The target was an acyl carrier protein from Cytophagales. An antibody Fv met it across helices, adjoining loops and the C-terminal tail, a site mixing hydrophobic side chains, acidic residues and exposed backbone. All structures and binding effects here are predictions, and experiments might disagree.

Target: MIVTNKAIEKEVIRIISRTKEIKPTRLQAEARLSQDFGFDTLDLVDIILELEKNFGITIPDEVPINTVGDFIDYVASNTMRAAC

Starting design: VH: QVQLVESGGGVVQPGRSLRLSCAASGFTSSLDVMHWVRQAPGKGLEWVAVIWPKYGATSYIESVKGRFTISRDNSKNTLYLQMNSLRVEDTAVYYCALVILGVEKQTSNWGQGTLVTVSS VL: DVVMTQSPLSLAVTLGQPASISCRSTQSLVDKFGISYVNWFQQRPGQSPRRLIYKVSILDSGVPDRFSGSESGTDFTLKISRVEAEDVGLYYCMQASELQHTFGQGTKVEIK

In silico complex, binder last:
Amino acid sequence: MIVTNKAIEKEVIRIISRTKEIKPTRLQAEARLSQDFGFDTLDLVDIILELEKNFGITIPDEVPINTVGDFIDYVASNTMRAAC
Amino acid sequence: QVQLVESGGGVVQPGRSLRLSCAASGFTSSLDVMHWVRQAPGKGLEWVAVIWPKYGATSYIESVKGRFTISRDNSKNTLYLQMNSLRVEDTAVYYCALVILGVEKQTSNWGQGTLVTVSS
Amino acid sequence: DVVMTQSPLSLAVTLGQPASISCRSTQSLVDKFGISYVNWFQQRPGQSPRRLIYKVSILDSGVPDRFSGSESGTDFTLKISRVEAEDVGLYYCMQASELQHTFGQGTKVEIK
């Protein structure tokens, strides 16, 4: 079970919004990156690099990221589960 | 080098309070998570609490909720554990632990521990 | 609550021989990205714990490559390919998949 922190969710949305110049209100968790925003591989790399930098995490290529919610869930898991 | 030094342990009667401190040095990251983990004499490890200062969140093991408060003074880079209404079963060595997040690899550092003894 | 059960609780190993410690969880710890948040710790006699491995198989900095971690279902394994004298001590698994983290009960490793 993934525990989502509201502050993490807001920061992920803020980063995507800033990086691709999309209004935060369009970045619903269920929004599809390719189908709803037309993002290609380069767009995803841009977002991934900013998220990696801002959260201190690695998002490997093989991780299936298809929605805004997938970014939120991945970041939350890889930060909030950084245990002793 | 990252260094963590716990202090504030001692012998106290049940129902009393103690405040533990953990002074952290040797790092400048804001991507850090800090924990308290305890070990009763001759027993295993038990996770106690965590603070995520950047994300504004804390979590506790159920047995200490309402009695213990984890906090951090970012200006002094110091972690605290306020322990109220202490019980005999809280007797343990208390360790602070620091996880620093990073793109390539995260790191984990532990202090040397401070002993808390709760006895009549 | 997730319970982590270690096996064996005590292990006597000849120097230079392999050692294996198991840890079983009461529930699946794999998230939707295929990641399990299981860490392994070593506590040498009279010392603080140190983390050896995080996320099942990633070695912490300065940990020798004779240590390795793996998973199969709800079973998690720490292996030491060739036990050395400095490997004596207590070993713990821990799950961090839930917000309230839980340790296994520990495994004592000795040289026989």

Antibody residues are labelled heavy or light and numbered sequentially along each chain. Unlabelled residues belong to the target.

## Candidate 1

Heavy Tyr55 to Pro, light Asp31 to Arg, light Tyr37 to Asn and light Leu99 to Tyr: strongly unfavorable for predicted binding. No reliable pose emerged. Heavy Tyr55 had covered Ile8 and Phe55, and light Tyr37 had hydrogen-bonded to Asn78, so losing both rings may have weakened two separate patches.

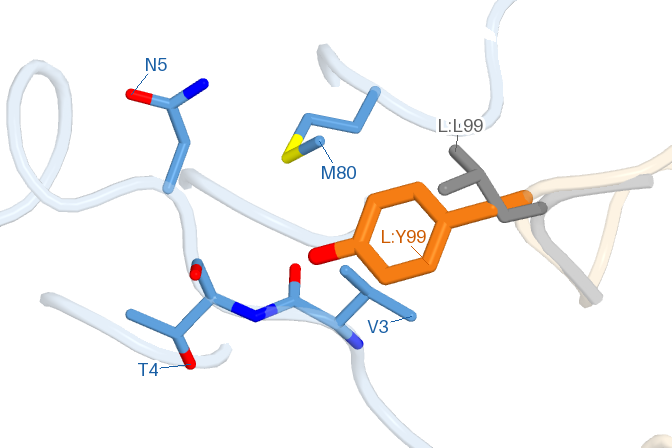
Light Leu99 to Tyr, overlaid on the earlier pose near Val3 and Met80, with the old side chain gray, the new orange and target residues blue. Only one of the repeated predictions is pictured each time, with dashes for its possible hydrogen bonds; some don't hold up in repeat predictions, and the text doesn't count them.

## Candidate 2

After heavy His35 to Leu, heavy Val99 to Glu, heavy Leu101 to His and light Lys55 to Leu, modelled binding was far worse than the working design's. The antibody could not be placed confidently. Possible causes were removing hydrogen-bond partners of Cys84 and Asn78, and putting a charge where valine had touched Ala82 and Cys84.

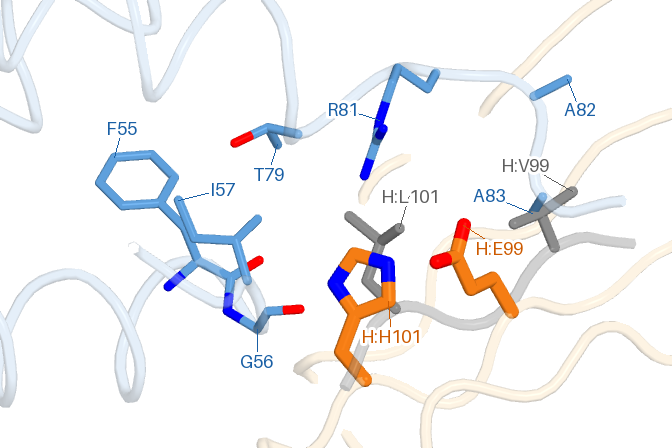
Heavy Leu101 to His and heavy Val99 to Glu, with Gly56, Thr79 and Ala82.

## Candidate 3

Changing heavy Val99 to Met, heavy Gly102 to Phe, heavy Val103 to Arg and light Phe33 to Lys was expected to leave a much weaker binder. Its pose was uncertain. Light Phe33 had rested against Val63, Pro64, Asp70, Asp73 and Tyr74, where a ring may fit better than lysine despite the acids.

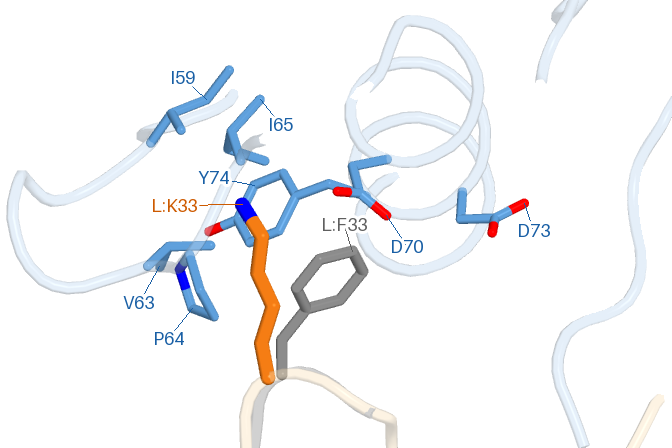
Light Phe33 to Lys, overlaid on the earlier pose near Val63, Pro64 and Tyr74.

## Candidate 4

The bottom line on heavy Leu101 to Arg, light Asp31 to Phe, light Phe33 to Ser and light Ile35 to Tyr: much poorer predicted binding. Without a dependable pose, only the old contacts offered clues. Serine probably could not replace the ring beside Tyr74, and arginine may have suited leucine's spot against Gly56 and Thr79 poorly.

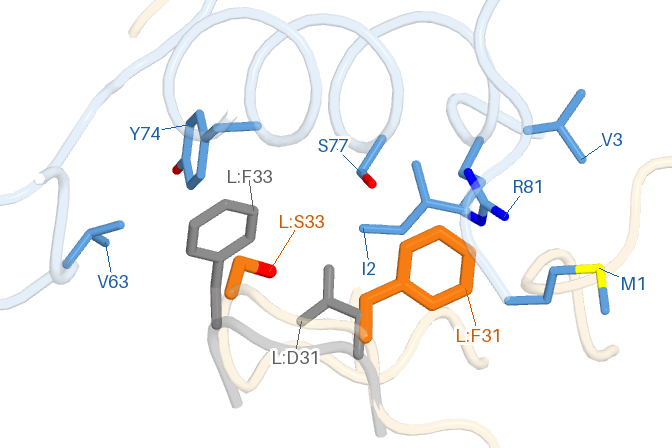
Light Phe33 to Ser and light Asp31 to Phe, overlaid on the earlier pose near Tyr74, Ser77 and Arg81.

## Candidate 5

Heavy Tyr55 to Phe, heavy Gln106 to Leu, light Asp31 to Ala and light Met94 to Leu were computed to be unfavorable. Heavy Phe55 kept tyrosine's contacts, but light Leu94 only grazed Ala83 and Cys84, where methionine had fitted closely. Heavy Trp110 also lost its hydrogen bond to Cys84, suggesting a looser hold on the tail.

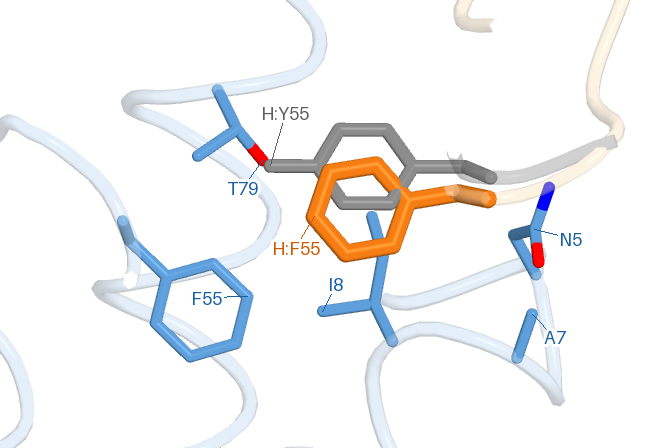
Heavy Tyr55 to Phe beside the target's Ile8 and Phe55.

## Candidate 6

With heavy Ala57 to Glu and light Glu98 to Gln, predicted binding was better than the working design's. The pose shifted, and where alanine had made no lasting contact, heavy Glu57 hydrogen-bonded to the backbone of Lys6, Ala7 and Ile8. Carboxylates suit the exposed amides at a helix's start, a plausible explanation, although light Gln98 could have helped without steady contact. Both edits were carried forward.

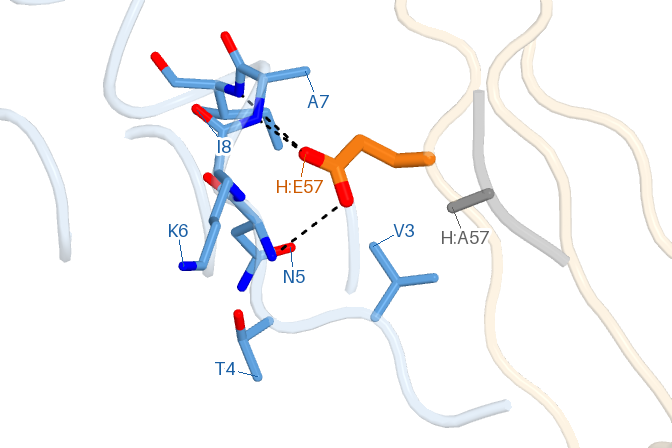
Heavy Ala57 to Glu beside Asn5, Lys6, Ala7 and Ile8.

## Candidate 7

Swapping heavy Thr58 to Val and light Lys32 to Trp left a far weaker binder in the prediction. Light Lys32 had formed salt bridges with Asp70 and Asp73, whereas tryptophan merely brushed Pro64. Lost charge pairing seemed the likelier cause, since heavy Thr58 had scarcely reached Val3.

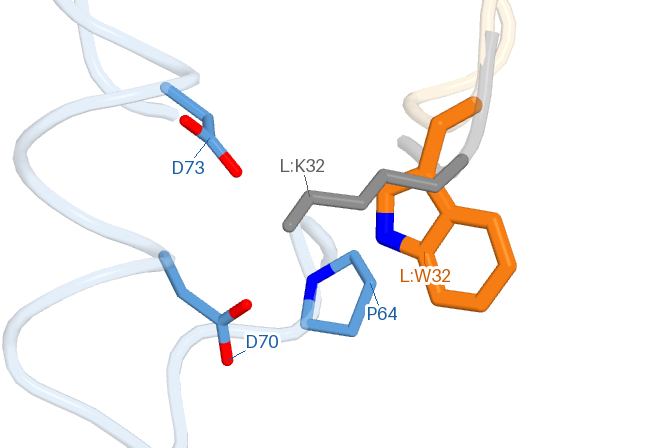
Light Lys32 to Trp near Pro64, Asp70 and Asp73.

## Candidate 8

The verdict on heavy Tyr55 to Val, light Ile35 to Gln, light Tyr37 to Phe and light Ala96 to Ser: improved modelled binding. Light Gln35 stayed against Tyr74 and hydrogen-bonded to Asn78, perhaps replacing the bond that light Phe37 could no longer make. Light Ser96 added a bond to Arg81's backbone, while heavy Val55 traded Glu11 and Phe55 for Ile8. All four edits joined the working design.

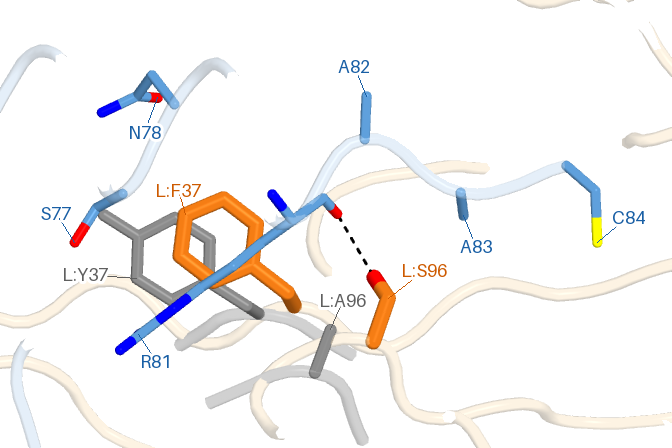
Light Tyr37 to Phe and light Ala96 to Ser beside Asn78, Arg81 and Ala83.

## Candidate 9

Light Phe33 to Leu, light Asn39 to Lys, light Ser97 to Met and light Leu99 to Tyr: predicted to be highly unfavorable. No trustworthy pose was found. Leucine may have underfilled the ring's place by Tyr74, and lysine may have crowded Ala83, which light Asn39 had touched.

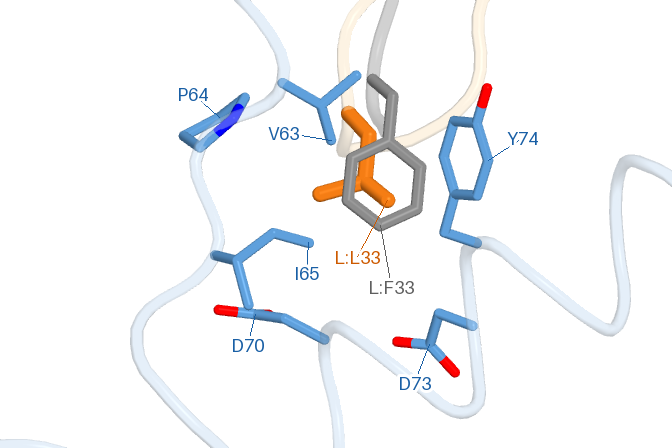
Light Phe33 to Leu with Val63, Pro64 and Tyr74.

## Candidate 10

After light Phe37 to Tyr and light Ser96 to Ala, computed binding was worse than the working design's. Tyrosine regained its hydrogen bond to Asn78, but alanine lost serine's bond to Arg81's backbone. This reversal supported keeping light Phe37 and light Ser96 as a pair, without separating their contributions.

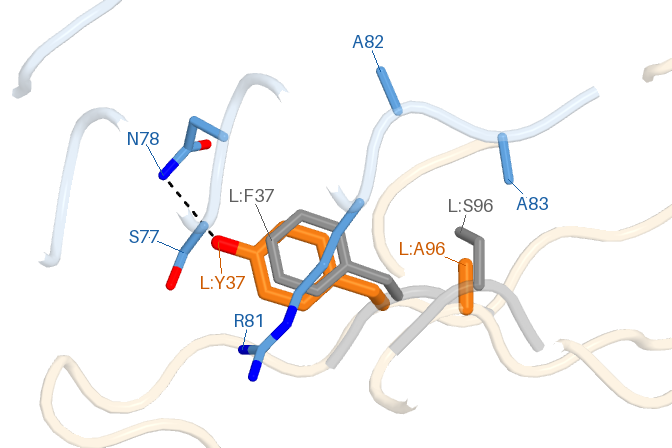
Light Phe37 to Tyr and light Ser96 to Ala beside Asn78 and Arg81.

## Candidate 11

Changing heavy Leu31 to Arg, light Phe33 to Tyr, light Lys55 to Pro and light Ser97 to Gly was predicted to give a much weaker binder. Light Tyr33 no longer lay against Pro64, Asp70 or Asp73, light Lys32 lost its Asp70 salt bridge, and proline removed a bond to Asn78. These losses apparently outweighed heavy Arg31's new bond to Lys53's backbone.

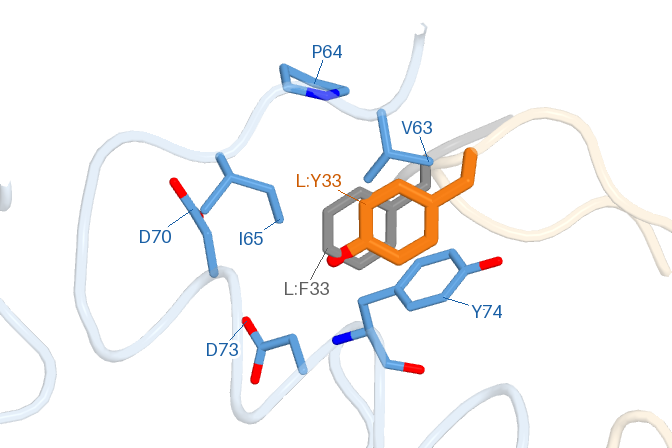
Light Phe33 to Tyr among Val63, Pro64, Asp70 and Tyr74.

## Candidate 12

The upshot of heavy Leu31 to Asn, heavy Val55 to Ile, heavy Val103 to Pro and light Gln100 to Pro: improved predicted binding. Heavy Asn31 added a hydrogen bond to Asn54's backbone, and the larger heavy Ile55 reached Ala7 and Met80 as well as Ile8. Either could have helped. Heavy Pro103 retained the backbone bond to Thr58, and light Pro100 made no lasting contact. All four edits were kept.

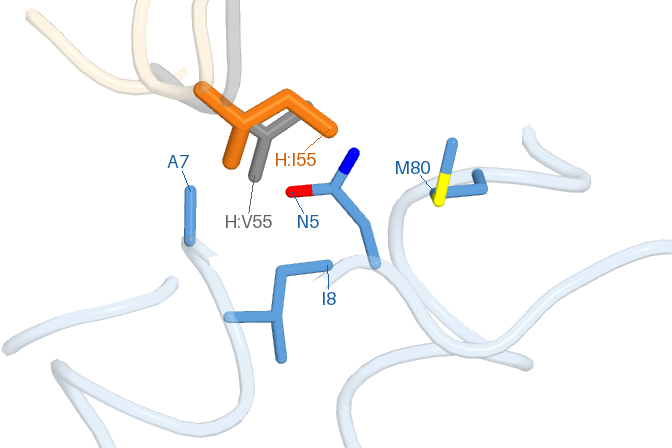
Heavy Val55 to Ile beside Ala7, Ile8 and Met80.

## Candidate 13

Heavy Asn31 to Tyr, heavy Val99 to Trp, heavy Leu101 to Asn and light Lys32 to Asn were modelled as very unfavorable. The pose was unresolved. Tryptophan may have been too bulky for valine's place against Cys84, and neutral light Asn32 could not supply the former salt bridges.

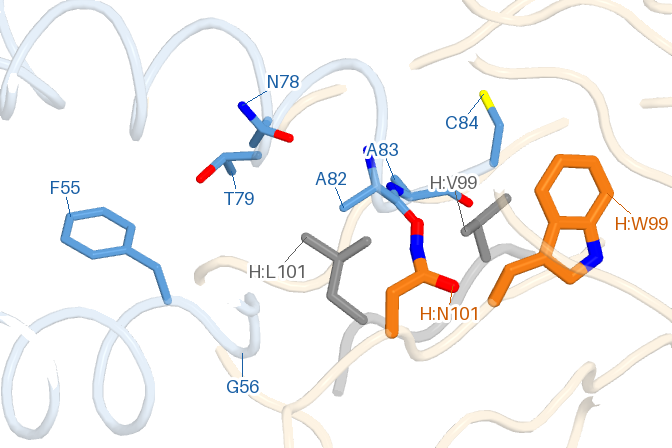
Heavy Leu101 to Asn and heavy Val99 to Trp with Gly56, Thr79 and Cys84.

## Candidate 14

Following heavy Val99 to Asp and light Ser96 to Asn, expected binding fell far below the working design's. Light Asn96 preserved serine's contacts, while heavy Asp99 left Cys84 and hydrogen-bonded to Ala83's backbone. Burying a charge near the target's terminal carboxylate may have cost more than that bond returned.

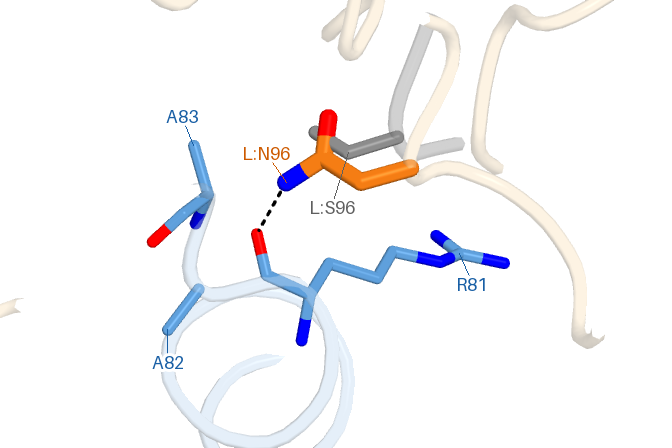
Light Ser96 to Asn beside Arg81, Ala82 and Ala83.

## Candidate 15

Swapping heavy Glu57 to Asn, heavy Gln106 to Phe, light Phe33 to Met and light Gln35 to Thr gave a far weaker predicted binder. In a shifted pose, both edited light residues disengaged from the Tyr74 patch, and heavy Asn57 lacked glutamate's bond to Asn5. Heavy Phe106 reached Asn78 and Ala82, seemingly too little compensation.

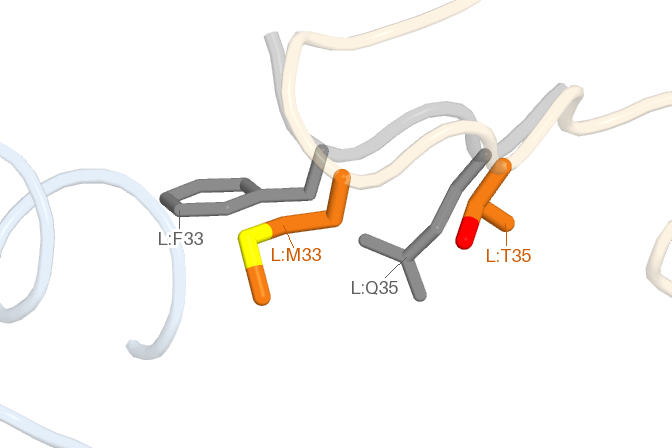
Light Phe33 to Met and light Gln35 to Thr, with the old binder overlaid on the new pose.

## Candidate 16

The bottom line on heavy Ile55 to Leu, heavy Leu101 to Tyr, light Ser96 to Asn and light Ser97 to Ala: much poorer computed binding. The antibody moved, with heavy Tyr101 lying along Gly56, Ile57 and Thr58 and giving up Thr79. Heavy Leu55 lost isoleucine's close fit and light Asn96 left Ala83, so looser packing may have been responsible.

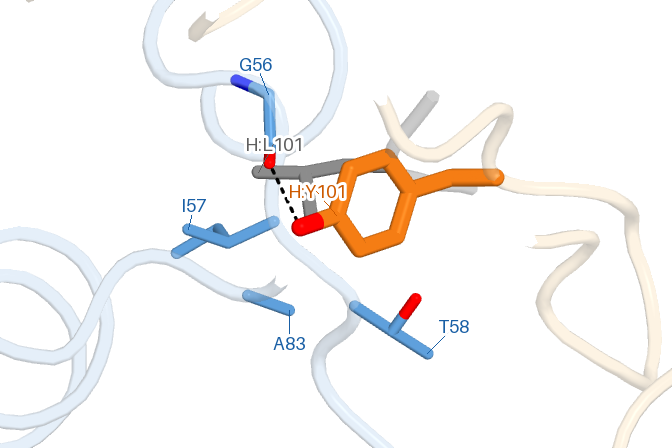
Heavy Leu101 to Tyr near Gly56, Ile57 and Thr58, with the old binder overlaid on the new pose.

## What the target wants

Candidate 12, which also carried the edits of candidates 6 and 8, was the best design, with far better predicted binding than the start.

Final design: VH: QVQLVESGGGVVQPGRSLRLSCAASGFTSSNDVMHWVRQAPGKGLEWVAVIWPKIGETSYIESVKGRFTISRDNSKNTLYLQMNSLRVEDTAVYYCALVILGPEKQTSNWGQGTLVTVSS VL: DVVMTQSPLSLAVTLGQPASISCRSTQSLVDKFGQSFVNWFQQRPGQSPRRLIYKVSILDSGVPDRFSGSESGTDFTLKISRVEAEDVGLYYCMQSSQLPHTFGQGTKVEIK

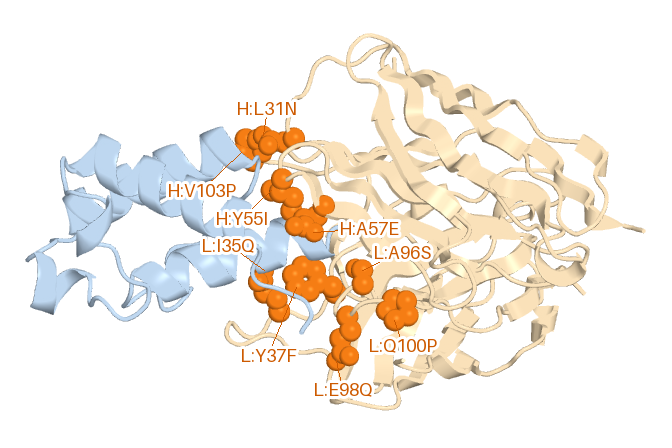
The final complex, with the target pale blue, the binder pale orange and side chains changed from the start as orange spheres.

The predictions favored phenylalanine at light 33 against Val63, Pro64 and Tyr74, beside a positive light Lys32 for Asp70 and Asp73. They also favored modest hydrophobic side chains: heavy Val99 at Cys84, heavy Leu101 at Gly56 and Thr79, and heavy Ile55 at Ala7, Ile8 and Met80.

Around these, the preferred design supplied hydrogen bonds from heavy Asn31 to Asn54, heavy Glu57 to Asn5, light Gln35 and light Lys55 to Asn78, and light Ser96 to Arg81, with light Phe37 packed alongside. Heavy His35, heavy Trp110 and light Met94 helped enclose the tail.

The predictions argued against charge or extra bulk at heavy 99, polar or larger groups at heavy 101, neutralizing light Lys32 and replacing light Phe33, even with tyrosine. Because edits always came in groups, each single-position preference remains an inference.